# Mutating a minibinder against a Staphylococcus DUF2267 domain-containing protein

The target is a DUF2267 domain-containing protein from Staphylococcus.

Target sequence: MELNEENFNLLIHSVSELAEVLGENQFETKSISLLFLQMNFGENAFEKILTAFSRYVSNKTSEEIQYKDLKTIIDKHIPKDKSITPIVKYQIISGFANNYLPELIPLVEEMKSDIGFMINEKLDN

Starting minibinder sequence: MSEEEIREEILALLEIIREMLEQALEAGDEEKIEILRALGRMLQRIYRERFGEEGLPNYNFNN

The predicted pose of the binder on its target:
Amino acid sequence: MELNEENFNLLIHSVSELAEVLGENQFETKSISLLFLQMNFGENAFEKILTAFSRYVSNKTSEEIQYKDLKTIIDKHIPKDKSITPIVKYQIISGFANNYLPELIPLVEEMKSDIGFMINEKLDN
Amino acid sequence: MSEEEIREEILALLEIIREMLEQALEAGDEEKIEILRALGRMLQRIYRERFGEEGLPNYNFNN
């Protein structure tokens, strides 16, 4: 297959669709690196968010970890020309929870109940 | 998707990635080289976890 921008973008879409079939859906991000690649957020944002999340959770219990604080960290480091929704912010937190910071898992499970209805309706259609 | 359809899709994507990686290397497109290598390694890992080594082509997605 010829390497051009259109075919490369279709490859990215094809991998995304397969990842969704394999459980990489809006509720559960199995590969946070793939999410950052697909959204073109950049490696700099990835590393800064991982570092800031790690520092934030290092002295906290599960009950002290709050979405508001994680959201602020995400908003600070994602490129400003990227408009991201609350669902995408959830996906970022879920991906870091699954791949690096299990301390975030209880919050992710709580957030699922708040977001899941909307996402499940779209997937079922 | 059935397990066999998932397996076939991974193999098809790996071949496309291999072909594109050869072209990216020839063009010196460092950004696409890194992306294609990462995608290839990820799909190989998924394949191995679900299906084992049987049927997996010996493609090199490492530097």
């Amino acid at each position: 297959m010829e390497l051009n921008e259109e075919n490369f973008n279709l490859l990215i879409h094809s991998v995304s669709e397969l990842a969704e079939v394999l459980g990489e859906n809006q509720f559960e991000t199995k590969s946070i690196s793939l999410l950052f690649l697909q959204m073109n957020f950049g490696e700099n944002a990835f590393e800064k968010i991982l570092t800031a999340f790690s520092r934030y959770v290092s002295n906290k219990t599960s009950e002290e970890i709050q979405y508001k604080d994680l959201k602020t960290i995400i908003d600070k480091h994602i490129p400003k020309d990227k408009s991201i929704t609350p669902i995408v912010k959830y996906q970022i937190i879920s991906g870091f929870a699954n791949n690096y910071l299990p301390e975030l898992i209880p919050l992710v499970e709580e957030m699922k109940s708040d977001i899941g209805f909307m996402i499940n309706e779209k997937l079922d259609n | 998707m059935s397990e066999e359809e998932i397996r076939e899709e991974i193999l098809a994507l790996l071949e496309i990635i291999r072909e594109m990686l050869e072209q990216a290397l020839e063009a010196g497109d460092e950004e696409k080289i890194e992306i294609l290598r990462a995608l290839g390694r990820m799909l190989q890992r998924i394949y191995r976890e679900r299906f084992g080594e049987e049927g997996l082509p010996n493609y090199n997605f490492n530097n």

Nothing here was measured in the laboratory: both the structures and the effects on binding are computed predictions.

1. The first step makes E19->Y in helix 1 of the starting binder, which is our working design. That binder cannot be placed reliably on the target, so E19 has no contacts we can assign. Predicted affinity is about the same. The tyrosine variant is just as uncertain in position, and the mutation is not kept.

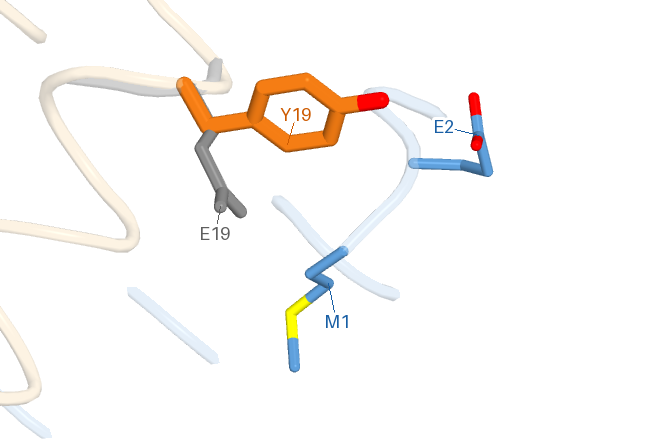
Binder mutation E19->Y near target M1 and E2, with the old binder overlaid on the new pose, the old side chain in gray, the new one in orange and target residues in blue. Throughout, dashed lines are the polar contacts of just the one model drawn; some don't hold up in repeat predictions, and the text doesn't count them.

2. Next comes I6->E/I16->R/A24->I, all in binder helix 1 and all at positions without known partners. The variant underperforms in silico and is dropped. Trading two isoleucines for charged residues may remove useful nonpolar surface, but there is no dependable pose to check, and the three effects cannot be separated.

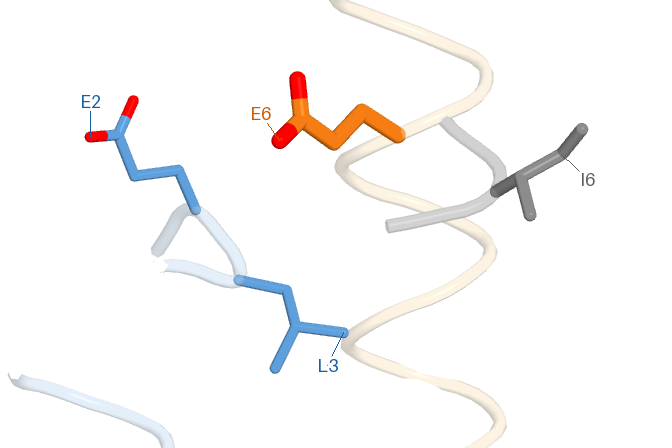
Binder mutation I6->E with target E2 and L3, the old binder superposed on the new pose.

3. In binder helix 2, I35->F replaces a branched aliphatic side chain, whose contacts are undefined, with an aromatic ring. Expected affinity hardly moves. The extra bulk does not settle the binder on the target, and the working design keeps its isoleucine.

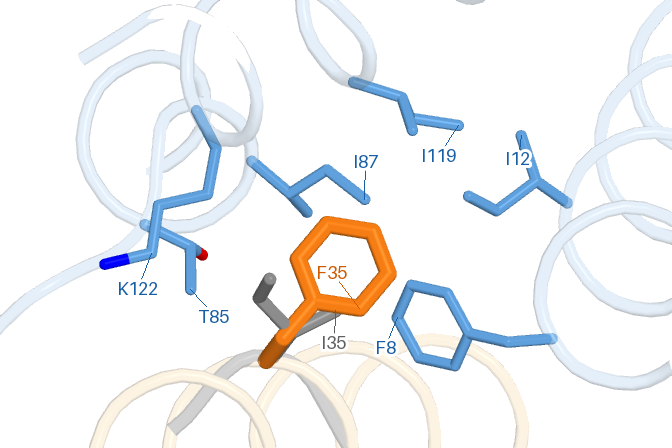
Binder mutation I35->F with target F8, I12, T85, I87, I119 and K122, the old binder overlaid on the new pose.

4. M20->R puts a positive charge into binder helix 1, in place of a methionine whose neighbours on the target are uncertain. This is expected to reduce affinity, so M20 stays. The pose remains unresolved. Both side chains are long and flexible, which suggests that the cost lies in exchanging a nonpolar group for a charged one.

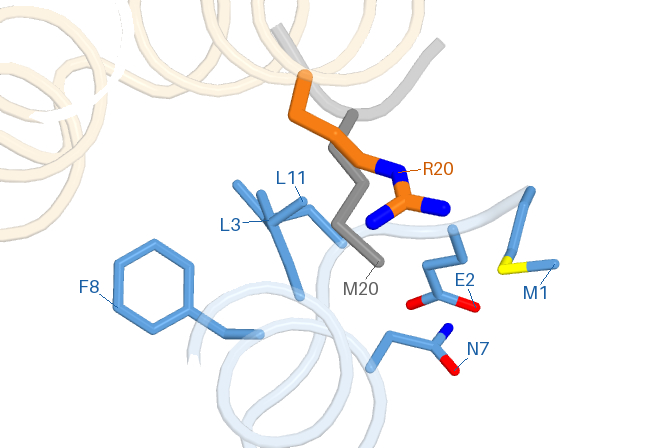
Binder mutation M20->R with target M1, E2, L3, N7, F8 and L11.

5. The combination E19->L/L39->I/M42->G changes both binder helices, again with no trustworthy contacts to start from. It performs about level with the working design in silico and is not carried forward. Glycine removes a side chain and usually weakens a helix, but since neither complex is well defined, the tie says little about binder position 42.

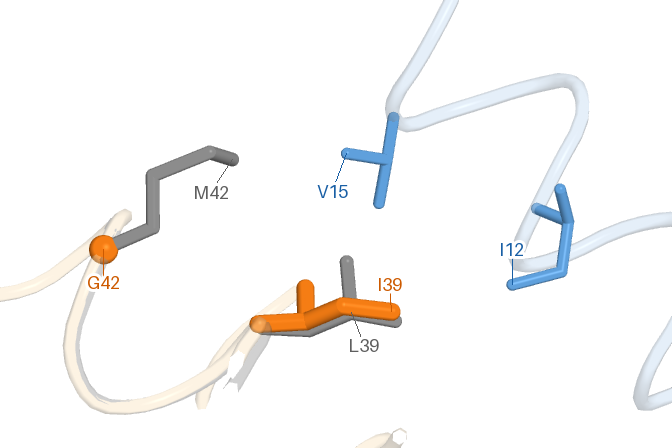
Binder mutations L39->I/M42->G with target I12 and V15, the old binder superposed on the new pose.

6. With I17->Y, an isoleucine of binder helix 1 that has no assignable partner becomes a larger, hydroxyl-bearing aromatic. The variant is predicted to bind about as well as before. Its placement is still ambiguous, and the working design is unchanged.

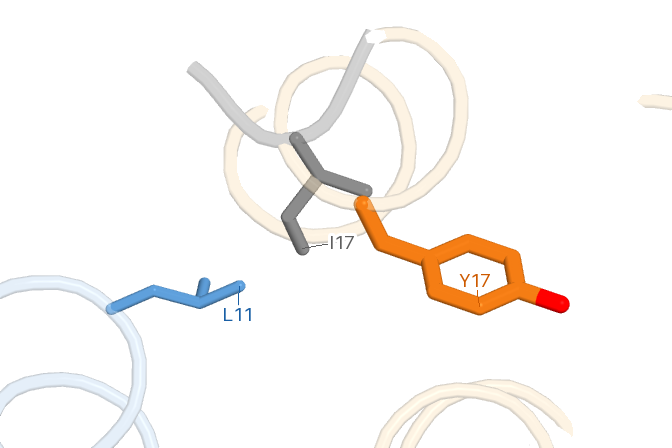
Binder mutation I17->Y beside target L11.

7. R50->K keeps the positive charge near the end of binder helix 2, where the arginine's contacts are unknown. Predicted affinity holds steady. As far as an unsettled complex can show, the guanidinium offers no advantage over an amine, and R50 is retained.

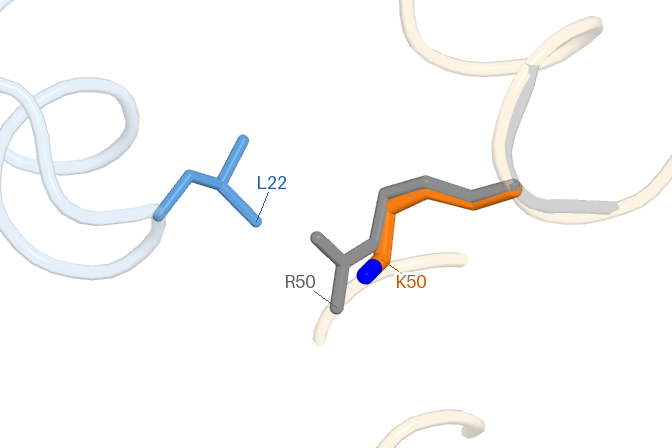
Binder mutation R50->K with target L22, the old binder overlaid on the new pose.

8. This step returns to the binder's M20, still without defined contacts, and makes M20->E. Predicted affinity falls, and the mutation is discarded. No reliable pose emerges, but both signs of charge have now underperformed methionine. The simplest inference is that this position favors a hydrophobic side chain.

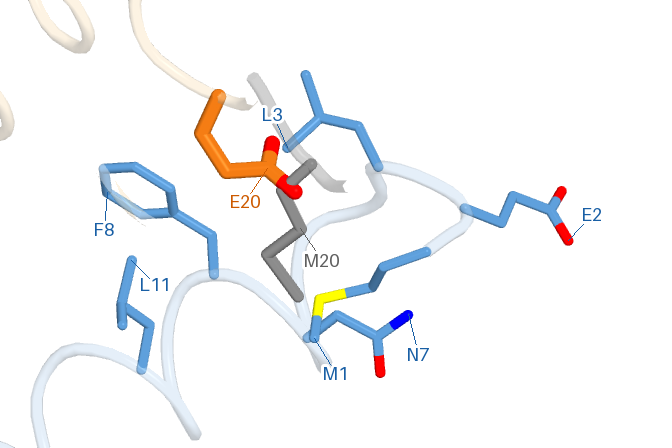
Binder mutation M20->E with target M1, E2, L3, N7, F8 and L11.

9. One turn along binder helix 1, Q23->H exchanges an amide of uncertain surroundings for an imidazole. There is no appreciable change in expected affinity. Both groups can donate and accept hydrogen bonds, though the model is too indefinite to show either doing so. The starting sequence remains the working design.

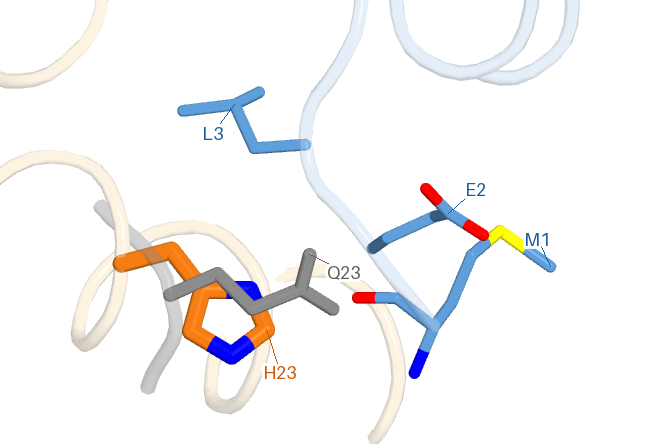
Binder mutation Q23->H with target M1, E2 and L3.

10. L13->F/A27->R/I46->M alters two positions in binder helix 1 and one in helix 2, none with established contacts. The variant outperforms the start in silico and becomes the working design. It also has a well-defined pose. Binder F13 lies against L11, S14, V15 and L18 on one face of a target helix, a largely aliphatic surface that suits a phenyl ring. Binder R27 rests on target L3 and hydrogen bonds to its backbone, which an alanine side chain cannot do, while binder M46 meets target L22. Contacts spread along the binder plausibly fix its orientation, but no single mutation can take the credit.

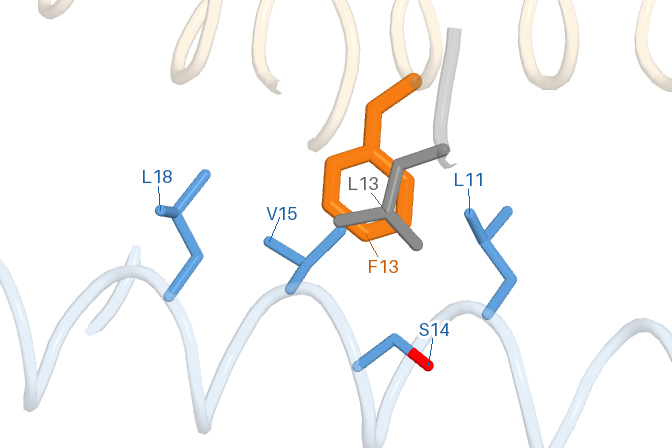
Binder mutation L13->F with target L11, S14, V15 and L18.

11. L39->W enlarges a residue of binder helix 2 that sits against target L11 and L37. Predicted affinity rises, and the tryptophan is kept. The indole holds on to target L37 and reaches I12 and V15 in place of L11, probably filling the hydrophobic space between the target helices better than leucine does. Its neighbours adjust: binder I16 picks up target L11, binder M42 moves from target L34 to L37 and E43, and binder M46 leaves target L22. Binder E34 is also no longer close to target E43, which may relieve some repulsion.

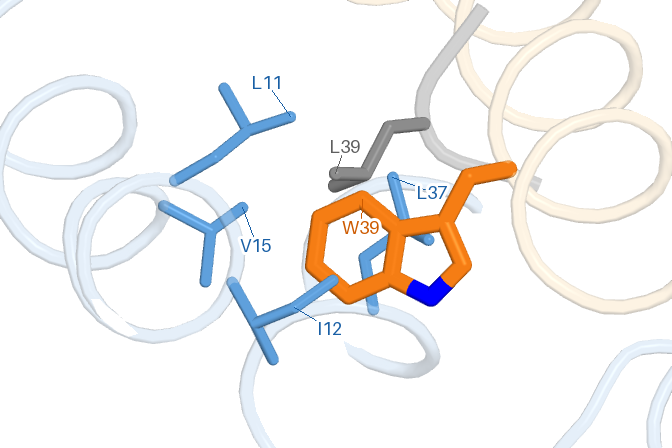
Binder mutation L39->W with target L11, I12, V15 and L37.

12. Three binder arginines change in R27->E/R45->E/R50->Y. Of these, R27 bonds to the backbone of target L3, R45 lies on target S33 and F46 and forms a salt bridge with E47, and R50 only grazes target L22 and K30. The variant is predicted to bind far worse and is rejected. It no longer has a reliable pose. A glutamate at 27 cannot donate arginine's hydrogen bond, and one at 45 would face an acidic partner, so either could contribute. The tyrosine's share is unknown.

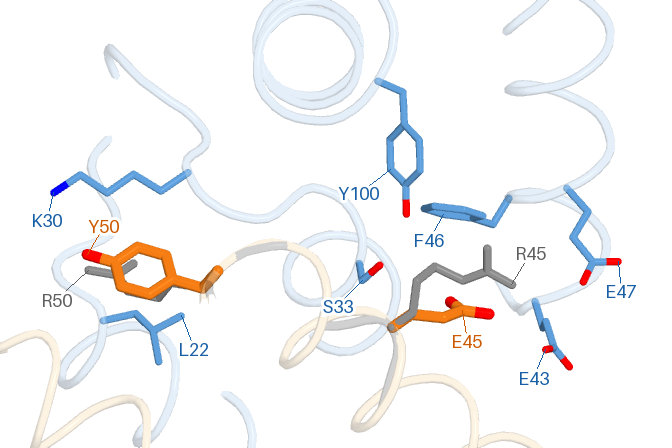
Binder mutations R45->E/R50->Y with target L22, K30, S33, E43, F46, E47 and Y100, the variant overlaid on the earlier design's pose.

13. The next set is M20->F/K32->L/M46->A. Binder M20 sits among target M1, L3, N7 and F8; binder K32 touches target L3 and F8 and pairs with E5; and binder M46 contacts target L18, S31 and L34. Predicted affinity rises sharply, and all three mutations enter the working design. F20 keeps the methionine's partners and adds target E2 and L11, whereas L32 retains only target L3 and A46 only target L34. Elsewhere, binder M1, A38 and M42 gain target L18, E43 and F36, respectively. A rigid ring filling the nonpolar hollow by the target's N-terminus is an attractive explanation, and it fits the poor showing of charges at 20. Still, the other two mutations may help the helices seat, and their effects are not separated.

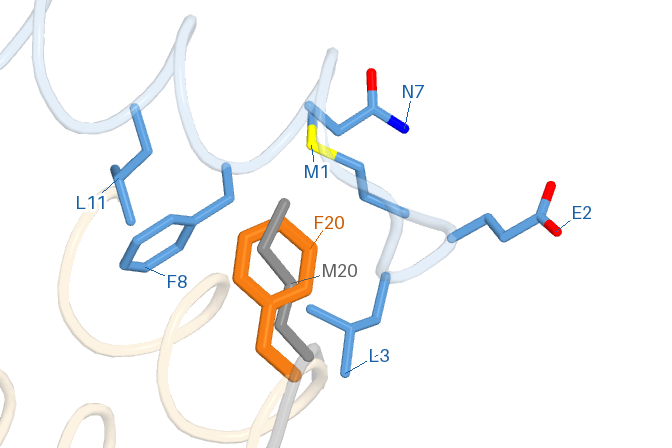
Binder mutation M20->F with target M1, E2, L3, N7, F8 and L11.

14. F13->N/E19->F/M42->Y acts on three parts of the interface. Binder F13 covers target L11, S14, V15 and L18, binder E19 hydrogen bonds to the backbone of target M1, and binder M42 lies among target S33, F36, L37, E43 and F46. The combination is expected to reduce affinity greatly and is set aside. In a shifted pose, N13 bonds to target S14 and touches V15 but loses the leucines, F19 finds no lasting partner, and Y42 ends up at target A19 and S31. Binder L36 also parts from target F8. The likely cost is lost hydrophobic packing on both helices, for which the new hydrogen bond seems poor compensation.

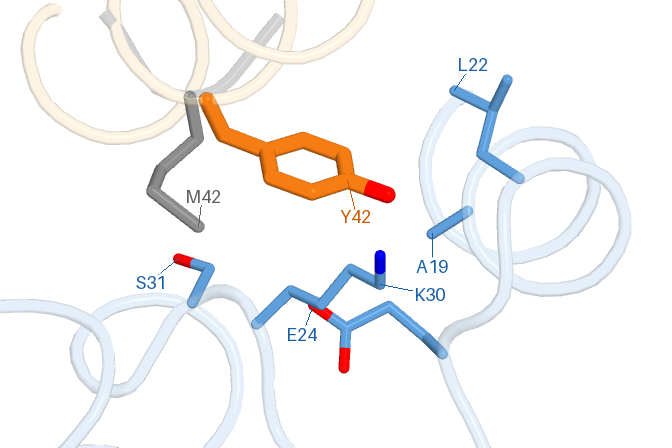
Binder mutation M42->Y with target A19, L22, E24, K30 and S31, the old binder superposed on the new pose.

15. In E9->I/F13->H/R27->V, the outgoing binder residues are a glutamate against target L18, the ring on the target's L11 to L18 patch, and the arginine bonded to target L3. This variant underperforms by a wide margin in silico, so the working design stands. The binder again shifts. Its I9 still meets target L18, and H13 bonds to target S14 and touches L18 but gives up L11 and V15. V27 makes no persistent contact. A more polar ring at 13 and a side chain too short to reach from 27 are both plausible causes.

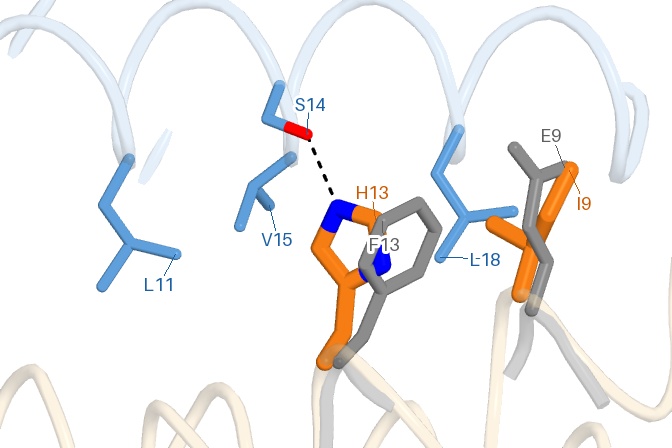
Binder mutations F13->H/E9->I with target L11, S14, V15 and L18, the old binder overlaid on the new pose.

16. E49->D shortens an acidic side chain in binder helix 2 by one methylene. The glutamate hydrogen bonds to target S31, S33 and Y100 and to the backbone of I32 and S33, and it also touches N99. The mutation is expected to enhance affinity and is adopted. D49 keeps only target Y100, through packing and a hydrogen bond, and binder R45 now engages that tyrosine in both ways too. R45 loses a salt bridge with target E43, and binder A38 and M42 lose target E43 and F36. The contacts alone do not readily explain the gain. Perhaps aspartate avoids the cost of burying a carboxylate against the target while leaving room for R45.

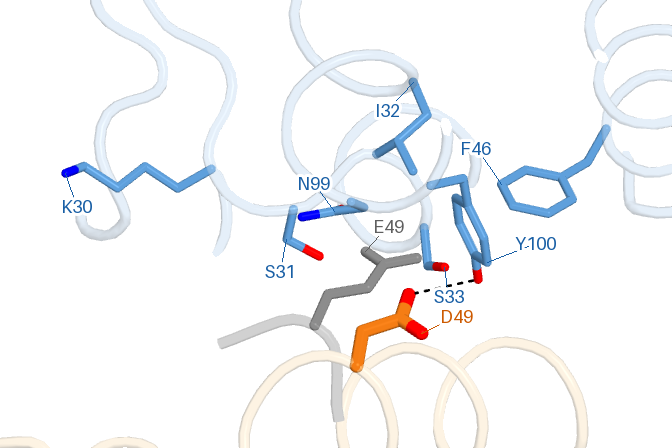
Binder mutation E49->D with target K30, S31, I32, S33, F46, N99 and Y100.

17. I17->K/R27->M/R50->K replaces a binder isoleucine lying on target L11, the arginine at the backbone of target L3, and the arginine that skims target L22 and K30. Predicted affinity falls steeply, and none of the mutations is kept. The binder's position becomes uncertain. Lysine at 17 would bring a charge to a nonpolar surface, unlike the tyrosine tolerated in step 6, and methionine at 27 cannot reproduce arginine's hydrogen bond. R50->K is the weakest suspect, having been neutral alone, although that was in a binder with no settled pose.

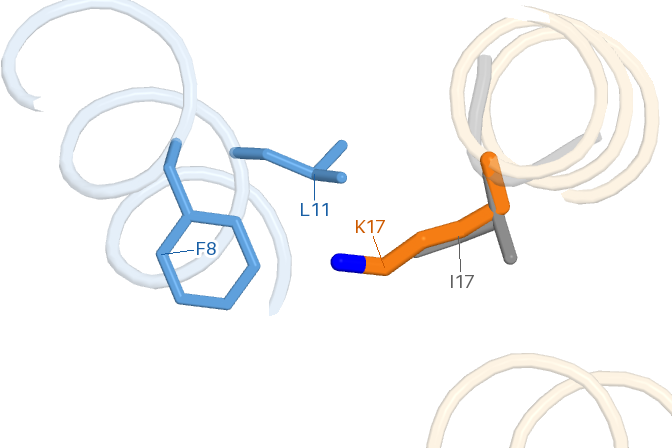
Binder mutation I17->K with target F8 and L11.

18. This step makes E9->I/F13->Y/D49->Y. Binder E9 now only brushes target L18, while binder F13 occupies its patch on the same helix and binder D49 bonds to target Y100. The variant is predicted to bind worse and is not taken up. I9 remains marginal. Y13 preserves the ring's packing and adds hydrogen bonds to the side chain and backbone of target S14. Y49 moves to target N98 and N99, bonding to the N98 backbone, and binder R45 lets go of target Y100 while regaining E43. Losing the Y100 interactions, or stripping water from the new hydroxyl at 13, may outweigh the added bonds.

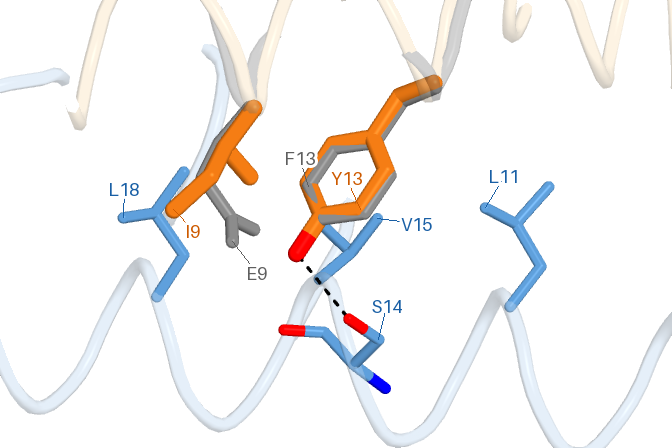
Binder mutations F13->Y/E9->I with target L11, S14, V15 and L18.

19. F20->M/D49->E/E53->D restores two starting residues and shortens a loop glutamate. Binder F20 is nested among target M1, E2, L3, N7, F8 and L11, binder D49 holds target Y100, and binder E53 has no consistent partner. A large drop in predicted affinity follows, and the working design is left as it is. The variant cannot be placed with confidence. The direction agrees with steps 13 and 16, but M20 and E49 coexisted in earlier well-defined complexes, so the loop mutation or the present background of L32 and A46 may matter too.

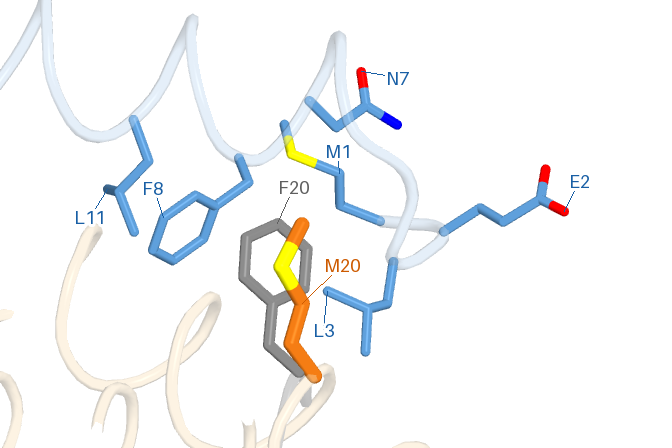
Binder mutation F20->M with target M1, E2, L3, N7, F8 and L11, the variant superposed on the earlier design's pose.

The best design overall is the one from step 16, which differs from the start by L13->F/M20->F/A27->R/K32->L/L39->W/I46->A/E49->D. It is predicted to bind far better than the starting binder, and its modelled interface is well defined.

Final sequence: MSEEEIREEILAFLEIIREFLEQALERGDEELIEILRAWGRMLQRAYRDRFGEEGLPNYNFNN

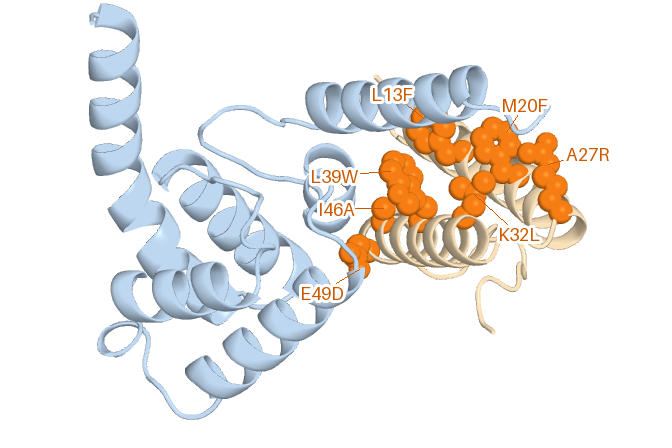
The whole final complex, with the target in pale blue, the binder in pale orange and the side chains that differ from the start as orange spheres.

The predictions favor a binder that covers this target's nonpolar helical surface with aromatic rings: F13 on target L11, V15 and L18, F20 by target L3, F8 and L11, and W39 across target I12, V15 and L37. Of these, only W39 was introduced alone. In the model, aliphatic binder residues complete the core, with I16 and I17 on target L11, L36 on target F8, and M42 and L43 on target L37. Alanine appears sufficient at binder position 46, against target L34.

At the edges, the predictions favor polar side chains of the appropriate reach. Binder E19, Q23 and R27 hydrogen bond to the target's N-terminal backbone, and every variant that replaces R27 is predicted to bind far worse, though always alongside other mutations. On binder helix 2, R41 and R45 complement target E43 and E47, and at position 49 the shorter aspartate is preferred to glutamate, joining R45 on target Y100.

The computed results argue against a charge at binder position 20. Less directly, because the mutations came in groups, they also argue against polar replacements for F13, lysine at 17, tyrosine at 42 or 49, and acids at 27 or 45. Extra hydrogen bonds do not by themselves raise predicted affinity here, so the safer course is to keep the hydrophobic core intact and place polar contacts around its rim.